A leucine on one helix of the target, a DUF1902 domain-containing protein from Burkholderiales, lay at the heart of the largely nonpolar patch covered by the starting nanobody.

Target sequence: MYRFIRTATVKNAAQIPSALAFAAQVTAHLNKSYAMNMQFGVEQFGSPRIHWYFDADSLDKMQQINEKLMADRDYGGLLEKYRDVWVDGATHDTVVRLA

Starting nanobody: EVQLLESGGGLVQPGGSLRLSCAASGFSSGIVILSWVRQAPGKGPEWVSGIVVQFDYPYYADSVQGRFTISRDNSKNTLYLQMNSLRAEDTAVYYCARIEIPPIPSTPDDGMFYSRGQGTLVTVSS

This is the structural model for those sequences.
């Protein structure tokens, strides 16, 4: 079992509603389209960061989803609509093997 | 039906304090942000503070950070704004606002619903 984690930093306080709109919409889209169990949360201390995570049985399944996302026009549209919400270069992806 | 009713405005001296209240009723299946927006005479609206209800996450405009505290009472559906160290430039009509963010994606529209009350006047003057 592997967990994918994406962390992104909201550019400033005025962008928090838009960041949450993106988080809600992209999470709903990914769960509906790819049967993911993706969730997100808001970091409670420090910088305003949003964390997304989901679990997959194998790295191959993660790669298959990633390939489909690259061709997903609705996903690409969400990324473009909310591109100015996030701090550039502050998005981090991590894959963890669960015990 | 969403209903927003502000109270607690008044006249206060510089350096003084006030607590604004907002009775905020209505249900949502999505993310709810409760916020305060103010409008000074002859100026456009200015966002002051918000709280993301589902995450109990308060956030502030730079102009009020450290002086104002947003909070809410879950049992009473009431939003508060504690305003300390008030300055003349804080004089404005203060509005309680509610943003509802549904979880379902909305291509061409952003899908947010915005509601605002009628406001409460805060005057900071000698």
């Amino acid at each position: 079992m592997y967990r994918f984690i994406r962390t992104a930093t909201v550019k400033n306080a005025a962008q928090i509603p838009s960041a949450l709109a993106f988080a809600a919409q992209v999470t709903a889209h990914l769960n509906k389209s790819y049967a993911m169990n993706m969730q997100f949360g808001v970091e409670q201390f420090g910088s305003p960061r949003i964390h997304w995570y989901f679990d997959a049985d194998s790295l191959d399944k993660m790669q298959q989803i990633n390939e489909k996302l690259m061709a997903d026009r609705d996903y690409g549209g969400l990324l473009e609509k909310y591109r100015d919400v996030w701090v550039d270069g502050a998005t981090h992806d991590t894959v963890v093997r669960l015990a | 039906e969403v209903q927003l009713l502000e109270s607690g405005g008044g006249l206060v001296q510089p350096g003084g304090s006030l607590r604004l209240s907002c009775a905020a009723s209505g249900f949502s299946s999505g993310i709810v942000i409760l916020s305060w927006v103010r409008q000074a005479p002859g100026k456009g609206p200015e966002w002051v503070s918000g709280i993301v209800v589902q995450f109990d996450y308060p956030y502030y405009a730079d102009s009020v950070q450290g002086r104002f505290t947003i909070s809410r009472d879950n049992s009473k559906n009431t939003l508060y704004l504690q305003m300390n160290s008030l300055r003349a430039e804080d004089t404005a009509v203060y509005y309680c606002a509610r943003i509802e963010i549904p979880p379902i994606p909305s291509t061409p529209d952003d899908g947010m619903f915005y509601s605002r009350g009628q406001g409460t006047l805060v005057t900071v003057s000698s």

All structures and outcomes here were computational predictions, and none was confirmed by experiment. Numbering is sequential along each chain, not by an antibody scheme.

That leucine, target L20, was surrounded by binder I31 and I33 of CDR1, V52 of CDR2 and I101 of CDR3. The aromatic rings of CDR2 covered the target's F40–V42 strand and its helical A13 and I16. Each trial modified the reference, the best design so far, and was compared with it.

## Trial 1: position 104

With I104→W in CDR3, predicted binding was weaker. Isoleucine had only grazed target A28. Tryptophan lay against target G41, E43, H51 and Y53, with hydrogen bonds to H51 and the V42 backbone, but these contacts belonged to a different pose and were not simple additions.

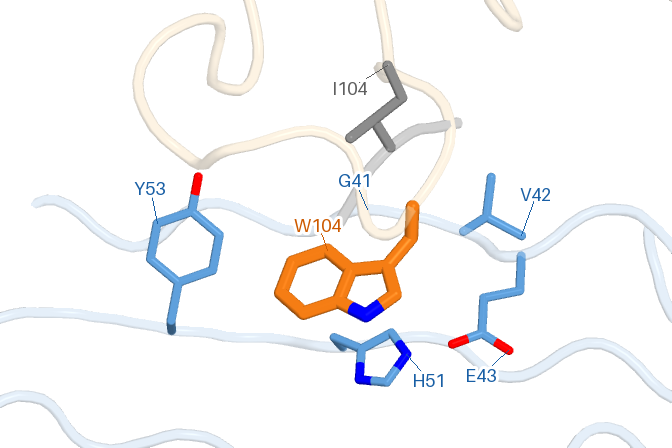
I104→W, with the old binder overlaid on the new pose, the old side chain gray, the new orange, and target G41, V42, E43, H51 and Y53 blue. Here and below, any dashes link polar atoms that lie close in one sampled model; the text follows the consensus of the predictions, so the two can differ.

## Trial 2: positions 55, 107, 112

F55→Q, T107→K and M112→Y made predicted affinity fall sharply. No reliable pose remained. F55 had covered target F40, G41 and V42, so losing its ring was a plausible, though not isolated, cause.

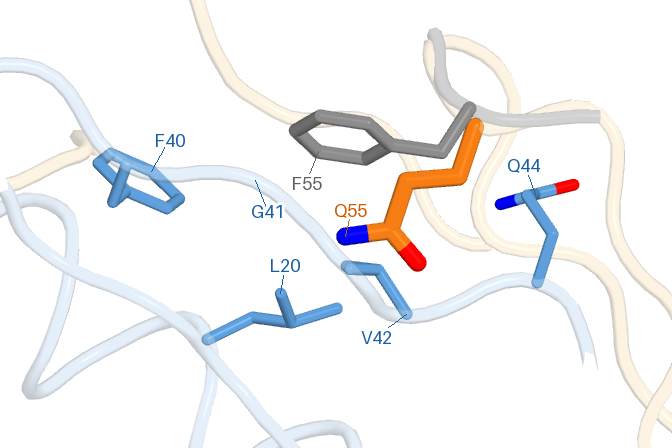
F55→Q, overlaid on the earlier pose, near target L20, F40, G41, V42 and Q44.

## Trial 3: positions 99, 103, 108

After I99→E, P103→R and P108→E, the modelled interface improved, and all three were carried forward. These CDR3 positions hardly met the target before or after. Nearby, however, binder I101 gained target P17, and binder P102 gained A21 and a backbone hydrogen bond to Q25, while binder I31 left L20. The loop may have settled better.

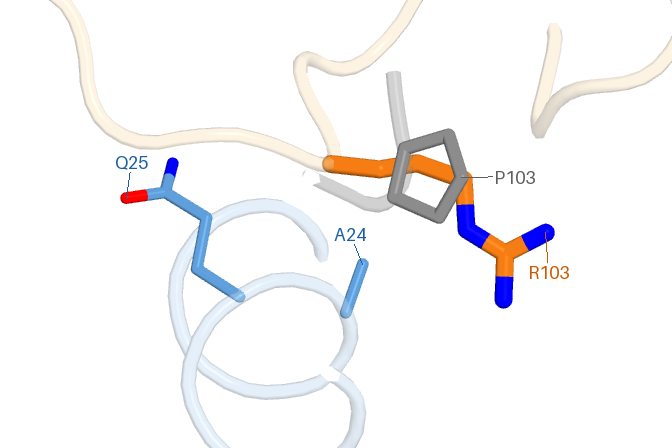
P103→R beside target A24 and Q25.

## Trial 4: positions 55, 99, 104

The variant with F55→H, E99→V and I104→R was expected to be a much weaker binder. It could not be placed with confidence. Of the replaced residues only F55 had made substantial contact, again suggesting that the target strand preferred a nonpolar partner there.

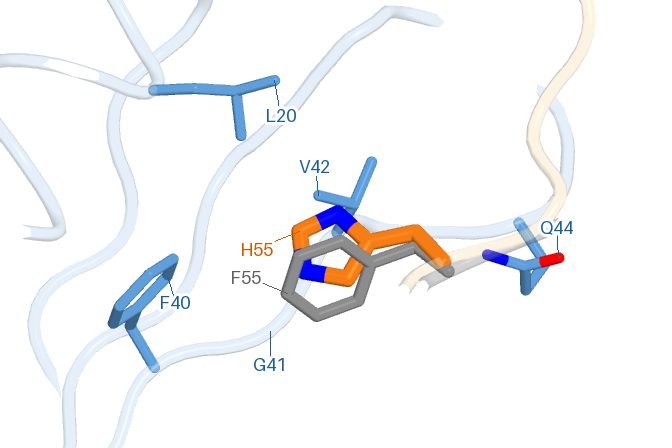
F55→H, overlaid on the earlier pose, near target L20, F40, G41, V42 and Q44.

## Trial 5: positions 104, 112, 113

Predicted affinity rose with I104→F, M112→R and F113→T, which all entered the reference. M112 had skimmed target P17, whereas the long arginine side chain rested on A21. Positions 104 and 113 stayed peripheral. Binder P105 gained target A24, and backbone hydrogen bonding to target Q25 passed from P102, which also left A21, to S106 and T107. No single mutation could be credited.

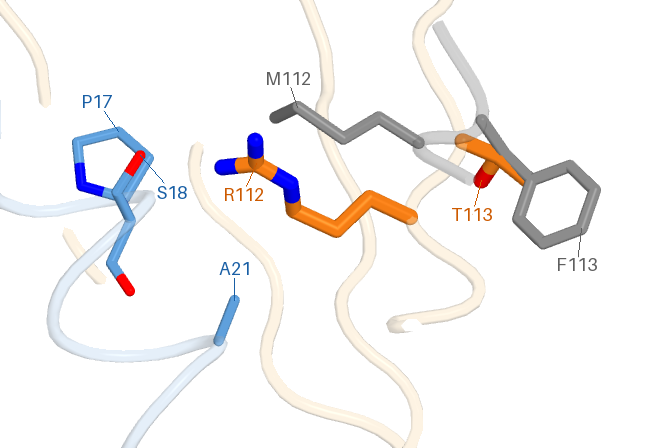
M112→R and F113→T with target P17, S18 and A21.

## Trial 6: position 55

F55→L left predicted binding about the same and was not kept. Leucine retained target V42 but lost G41 and a backbone hydrogen bond to Q44. A nonpolar side chain apparently sufficed, even without a ring.

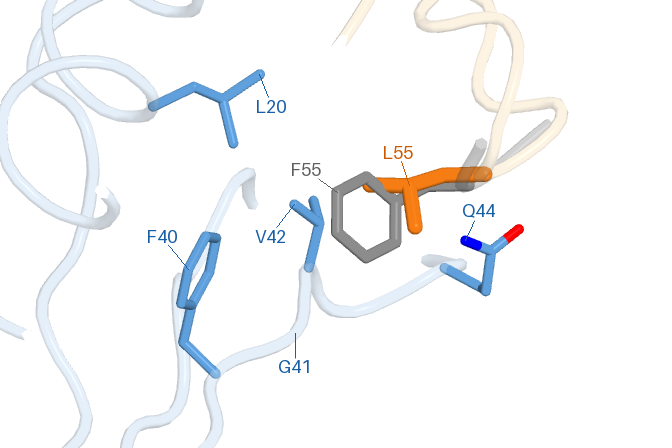
F55→L with target L20, F40, G41, V42 and Q44.

## Trial 7: positions 59, 103, 104

The modelled interface deteriorated severely with Y59→E, R103→G and F104→L. No dependable pose emerged. Y59 had covered target A13 and I16, a nonpolar surface probably ill suited to a carboxylate, although glycine might also have loosened CDR3.

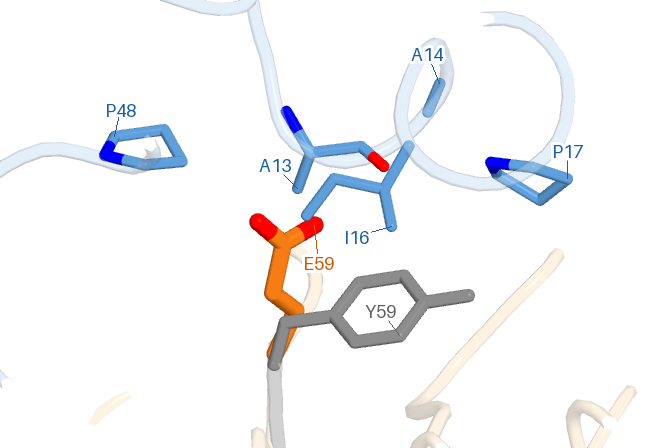
Y59→E, overlaid on the earlier pose, near target A13, A14, I16, P17 and P48.

## Trial 8: position 101

I101→F alone was expected to hurt greatly. Isoleucine had sat on target L20 and A21, whereas phenylalanine met P17 and A21. Binder D110 also replaced R112 against A21. The rigid ring probably fitted this space poorly.

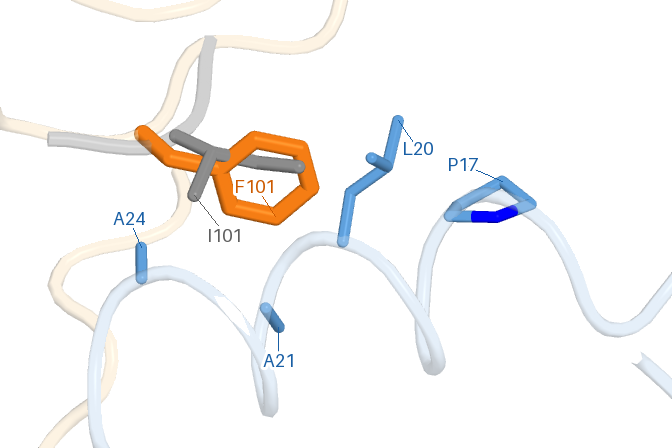
I101→F with target P17, L20, A21 and A24.

## Trial 9: positions 57, 59, 109

Y57→V, Y59→F and D109→S gave far weaker predicted binding. The pose became uncertain. Valine may have been too short to reach target V42 as Y57 had, but the other mutations, including removal of the Y59 hydroxyl, could have contributed.

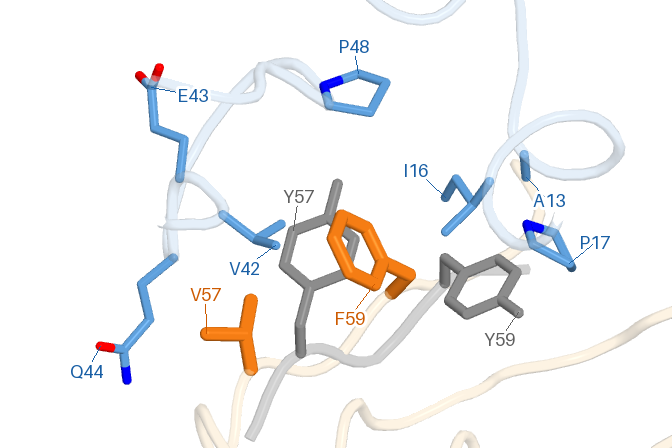
Y59→F and Y57→V with target A13, I16, P17, V42, E43, Q44 and P48.

## Trial 10: positions 59, 103, 105

With Y59→N, R103→Q and P105→R, predicted affinity fell steeply. No convincing pose survived. Y59 on target A13 and I16, and P105 on target A24 and Q25, had both supplied packing that more polar replacements might not reproduce.

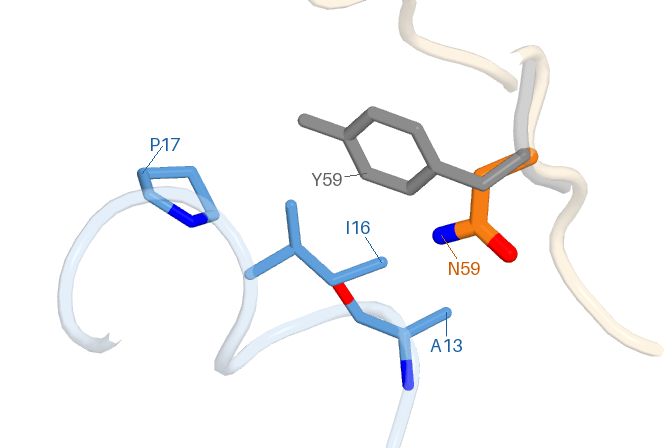
Y59→N, overlaid on the earlier pose, near target A13, I16 and P17.

## Trial 11: positions 56, 57, 107

D56→R, Y57→R and T107→L left predicted affinity essentially unchanged, so the reference stood. R57 kept target V42, added Q44 and F45, and hydrogen-bonded to the backbone of E43, Q44 and G46. R56 stayed marginal. Like threonine, L107 lay on target H29, D74 and L78, with its backbone bonded to Q25. Extra contacts brought no net gain.

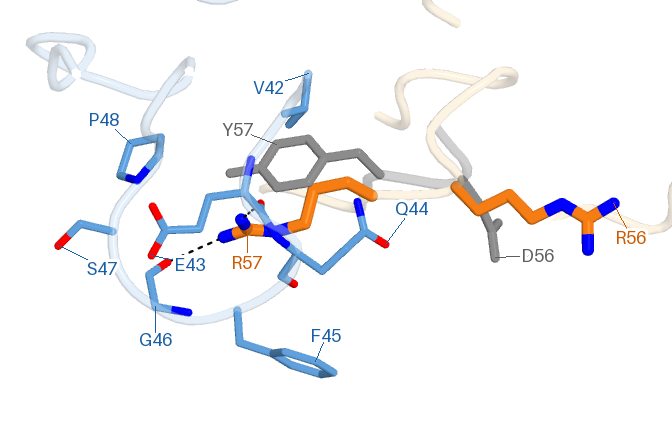
Y57→R and D56→R along target V42 through P48.

## Trial 12: positions 99, 112, 113

Together, E99→I, R112→I and T113→F were expected to hurt badly. The binder had no trustworthy placement. Two mutations restored starting residues with little target contact, which cast suspicion on losing R112 from target A21, though indirect effects remained possible.

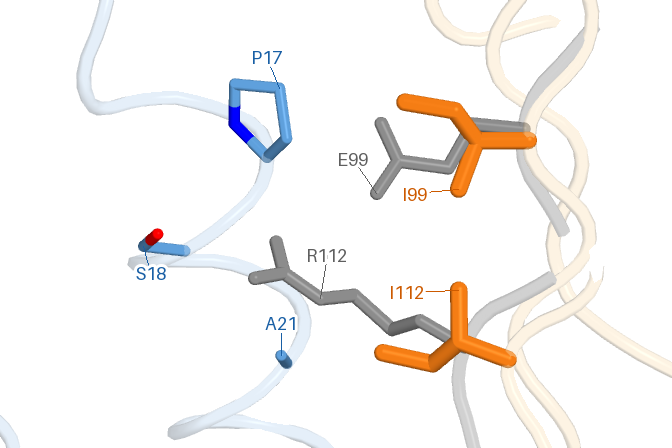
R112→I and E99→I, overlaid on the earlier pose, near target P17, S18 and A21.

## Trial 13: position 52

Predicted binding was far weaker after V52→T. Valine had pressed against target L20, and the variant found no reliable pose. Threonine has nearly the same shape but swaps a methyl for a hydroxyl, so the likely cost was burying a polar group against leucine.

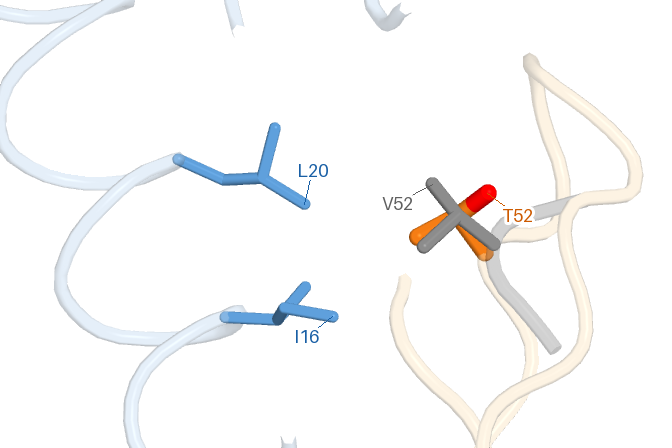
V52→T with target I16 and L20.

## Trial 14: position 101

I101→L lowered predicted affinity. Leucine kept target L20 and A21 and added P17, and binder P102 gained packing. Yet binder P105 left target A24, and S106 and T107 lost their bonds to target Q25. Side-chain branching at 101 seemed to influence the whole loop.

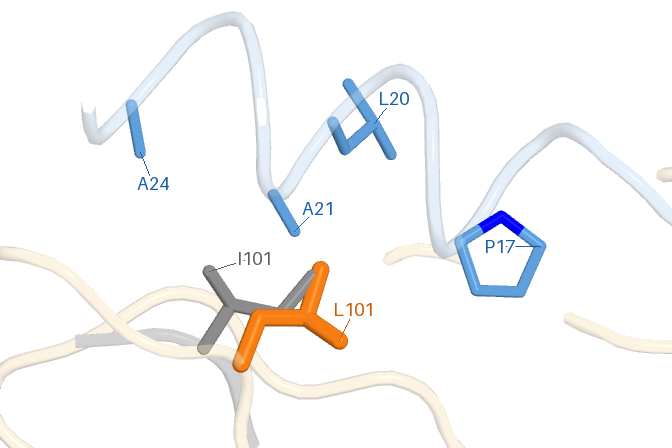
I101→L with target P17, L20, A21 and A24.

## Trial 15: positions 105, 109, 112

P105→S, D109→T and R112→T made the modelled interface deteriorate greatly. Serine gave up proline's packing on target A24 and Q25, T112 missed target A21, and position 109 stayed marginal. The backbone bonds to Q25 vanished too, perhaps because proline's rigidity had positioned them.

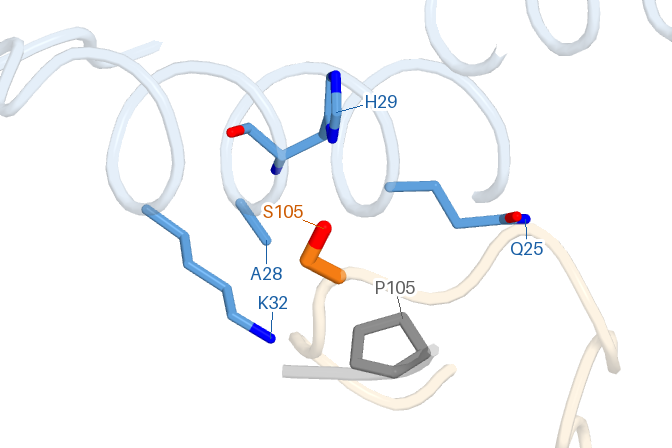
P105→S, with the old binder overlaid on the new pose, near target Q25, A28, H29 and K32.

## Trial 16: positions 104, 107, 110

A weaker binder was expected from F104→L, T107→E and D110→N. Position 107 lost target Q25, H29, D74 and L78, position 110 lost Q25, and binder P105 and S106 also shed contacts. Repulsion between the new glutamate and target D74 was one possible cause.

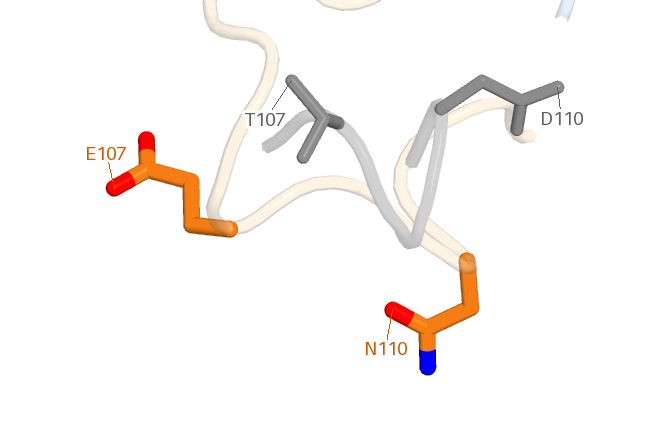
T107→E and D110→N, with the old binder overlaid on the new pose and no target residue close enough to draw.

## Trial 17: positions 105, 107, 112

Predicted affinity dropped heavily with P105→D, T107→A and R112→I. All three positions lost steady contact, and binder S106 and D110 let go of target Q25. This stretch of CDR3 had apparently lost too many supports at once.

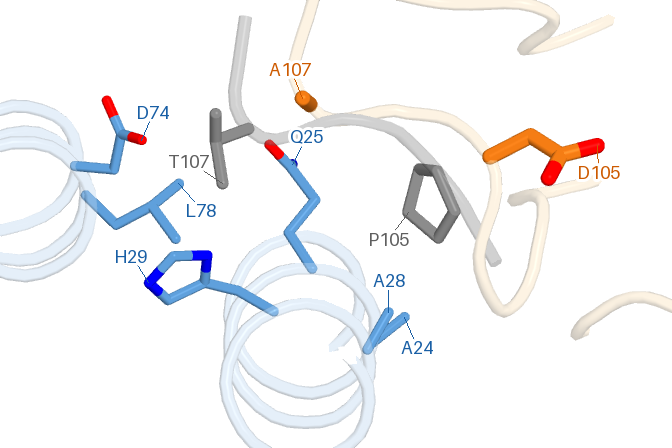
T107→A and P105→D with target A24, Q25, A28, H29, D74 and L78.

## Trial 18: position 109

D109→Y weakened predicted binding. Both residues merely brushed target Q25, so the contacts did not explain the loss.

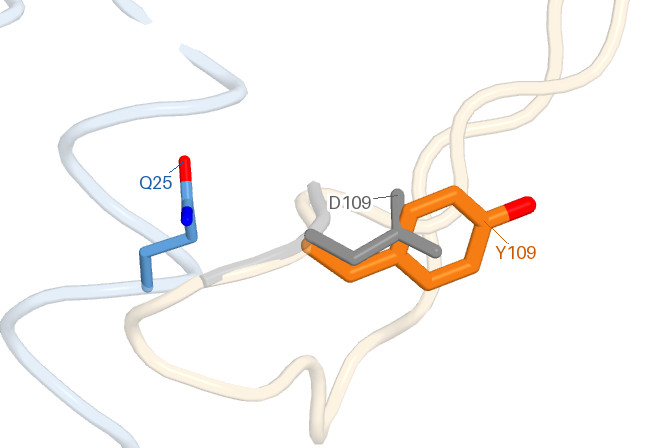
D109→Y beside target Q25.

## Trial 19: position 104

F104→Y improved the modelled interface and was kept. Either ring only grazed target A28, leaving the gain unexplained by contacts. The hydroxyl may have suited a position at the interface's edge.

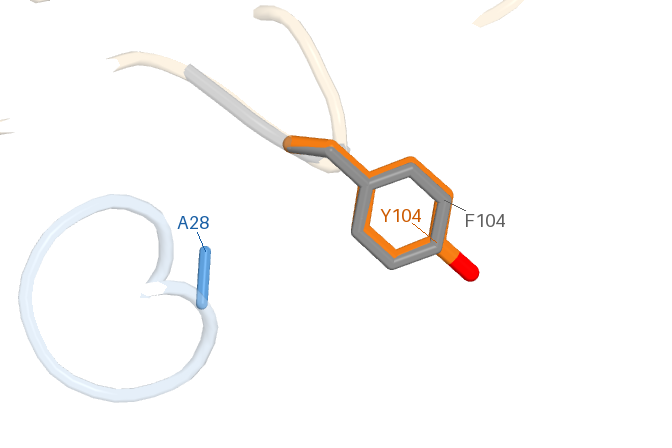
F104→Y beside target A28.

## What the predictions favored

The best design came from trial 19 and was expected to be a much stronger binder than the start. It carried I99→E, P103→R, I104→Y, P108→E, M112→R and F113→T, and its interface was confidently modelled.

Final nanobody: EVQLLESGGGLVQPGGSLRLSCAASGFSSGIVILSWVRQAPGKGPEWVSGIVVQFDYPYYADSVQGRFTISRDNSKNTLYLQMNSLRAEDTAVYYCAREEIPRYPSTEDDGRTYSRGQGTLVTVSS

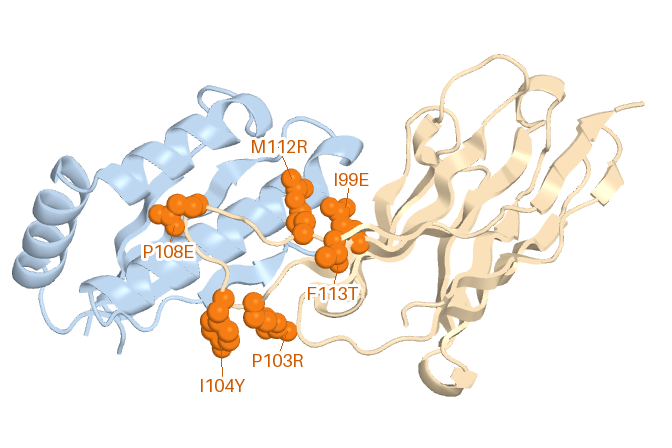
The final complex, with the target pale blue, the binder pale orange and side chains that differ from the start as orange spheres.

The predictions favored a closely fitted nonpolar core on target L20, with valine at binder 52 and isoleucine at 101. Around it they accepted phenylalanine or leucine at binder 55 and tyrosine at 57, both against target V42; arginine at 57 was tolerated in one combination. Binder Y59 on target A13 and I16 appeared worth keeping, though it was never changed alone.

In CDR3 they favored P105 on target A24, the S106 and T107 backbone bonded to target Q25, and R112, which in the final model lay on target A21 and hydrogen-bonded to S18. Binder Y104 and D109 were preferred despite scant contact.

The predictions argued against a polar group at 52, a reshaped side chain at 101 and tryptophan at 104, and, less certainly, against polar residues at 55 or an acid at 107. Preserving the core and the loop's hold on target Q25 appeared to matter more than adding contacts.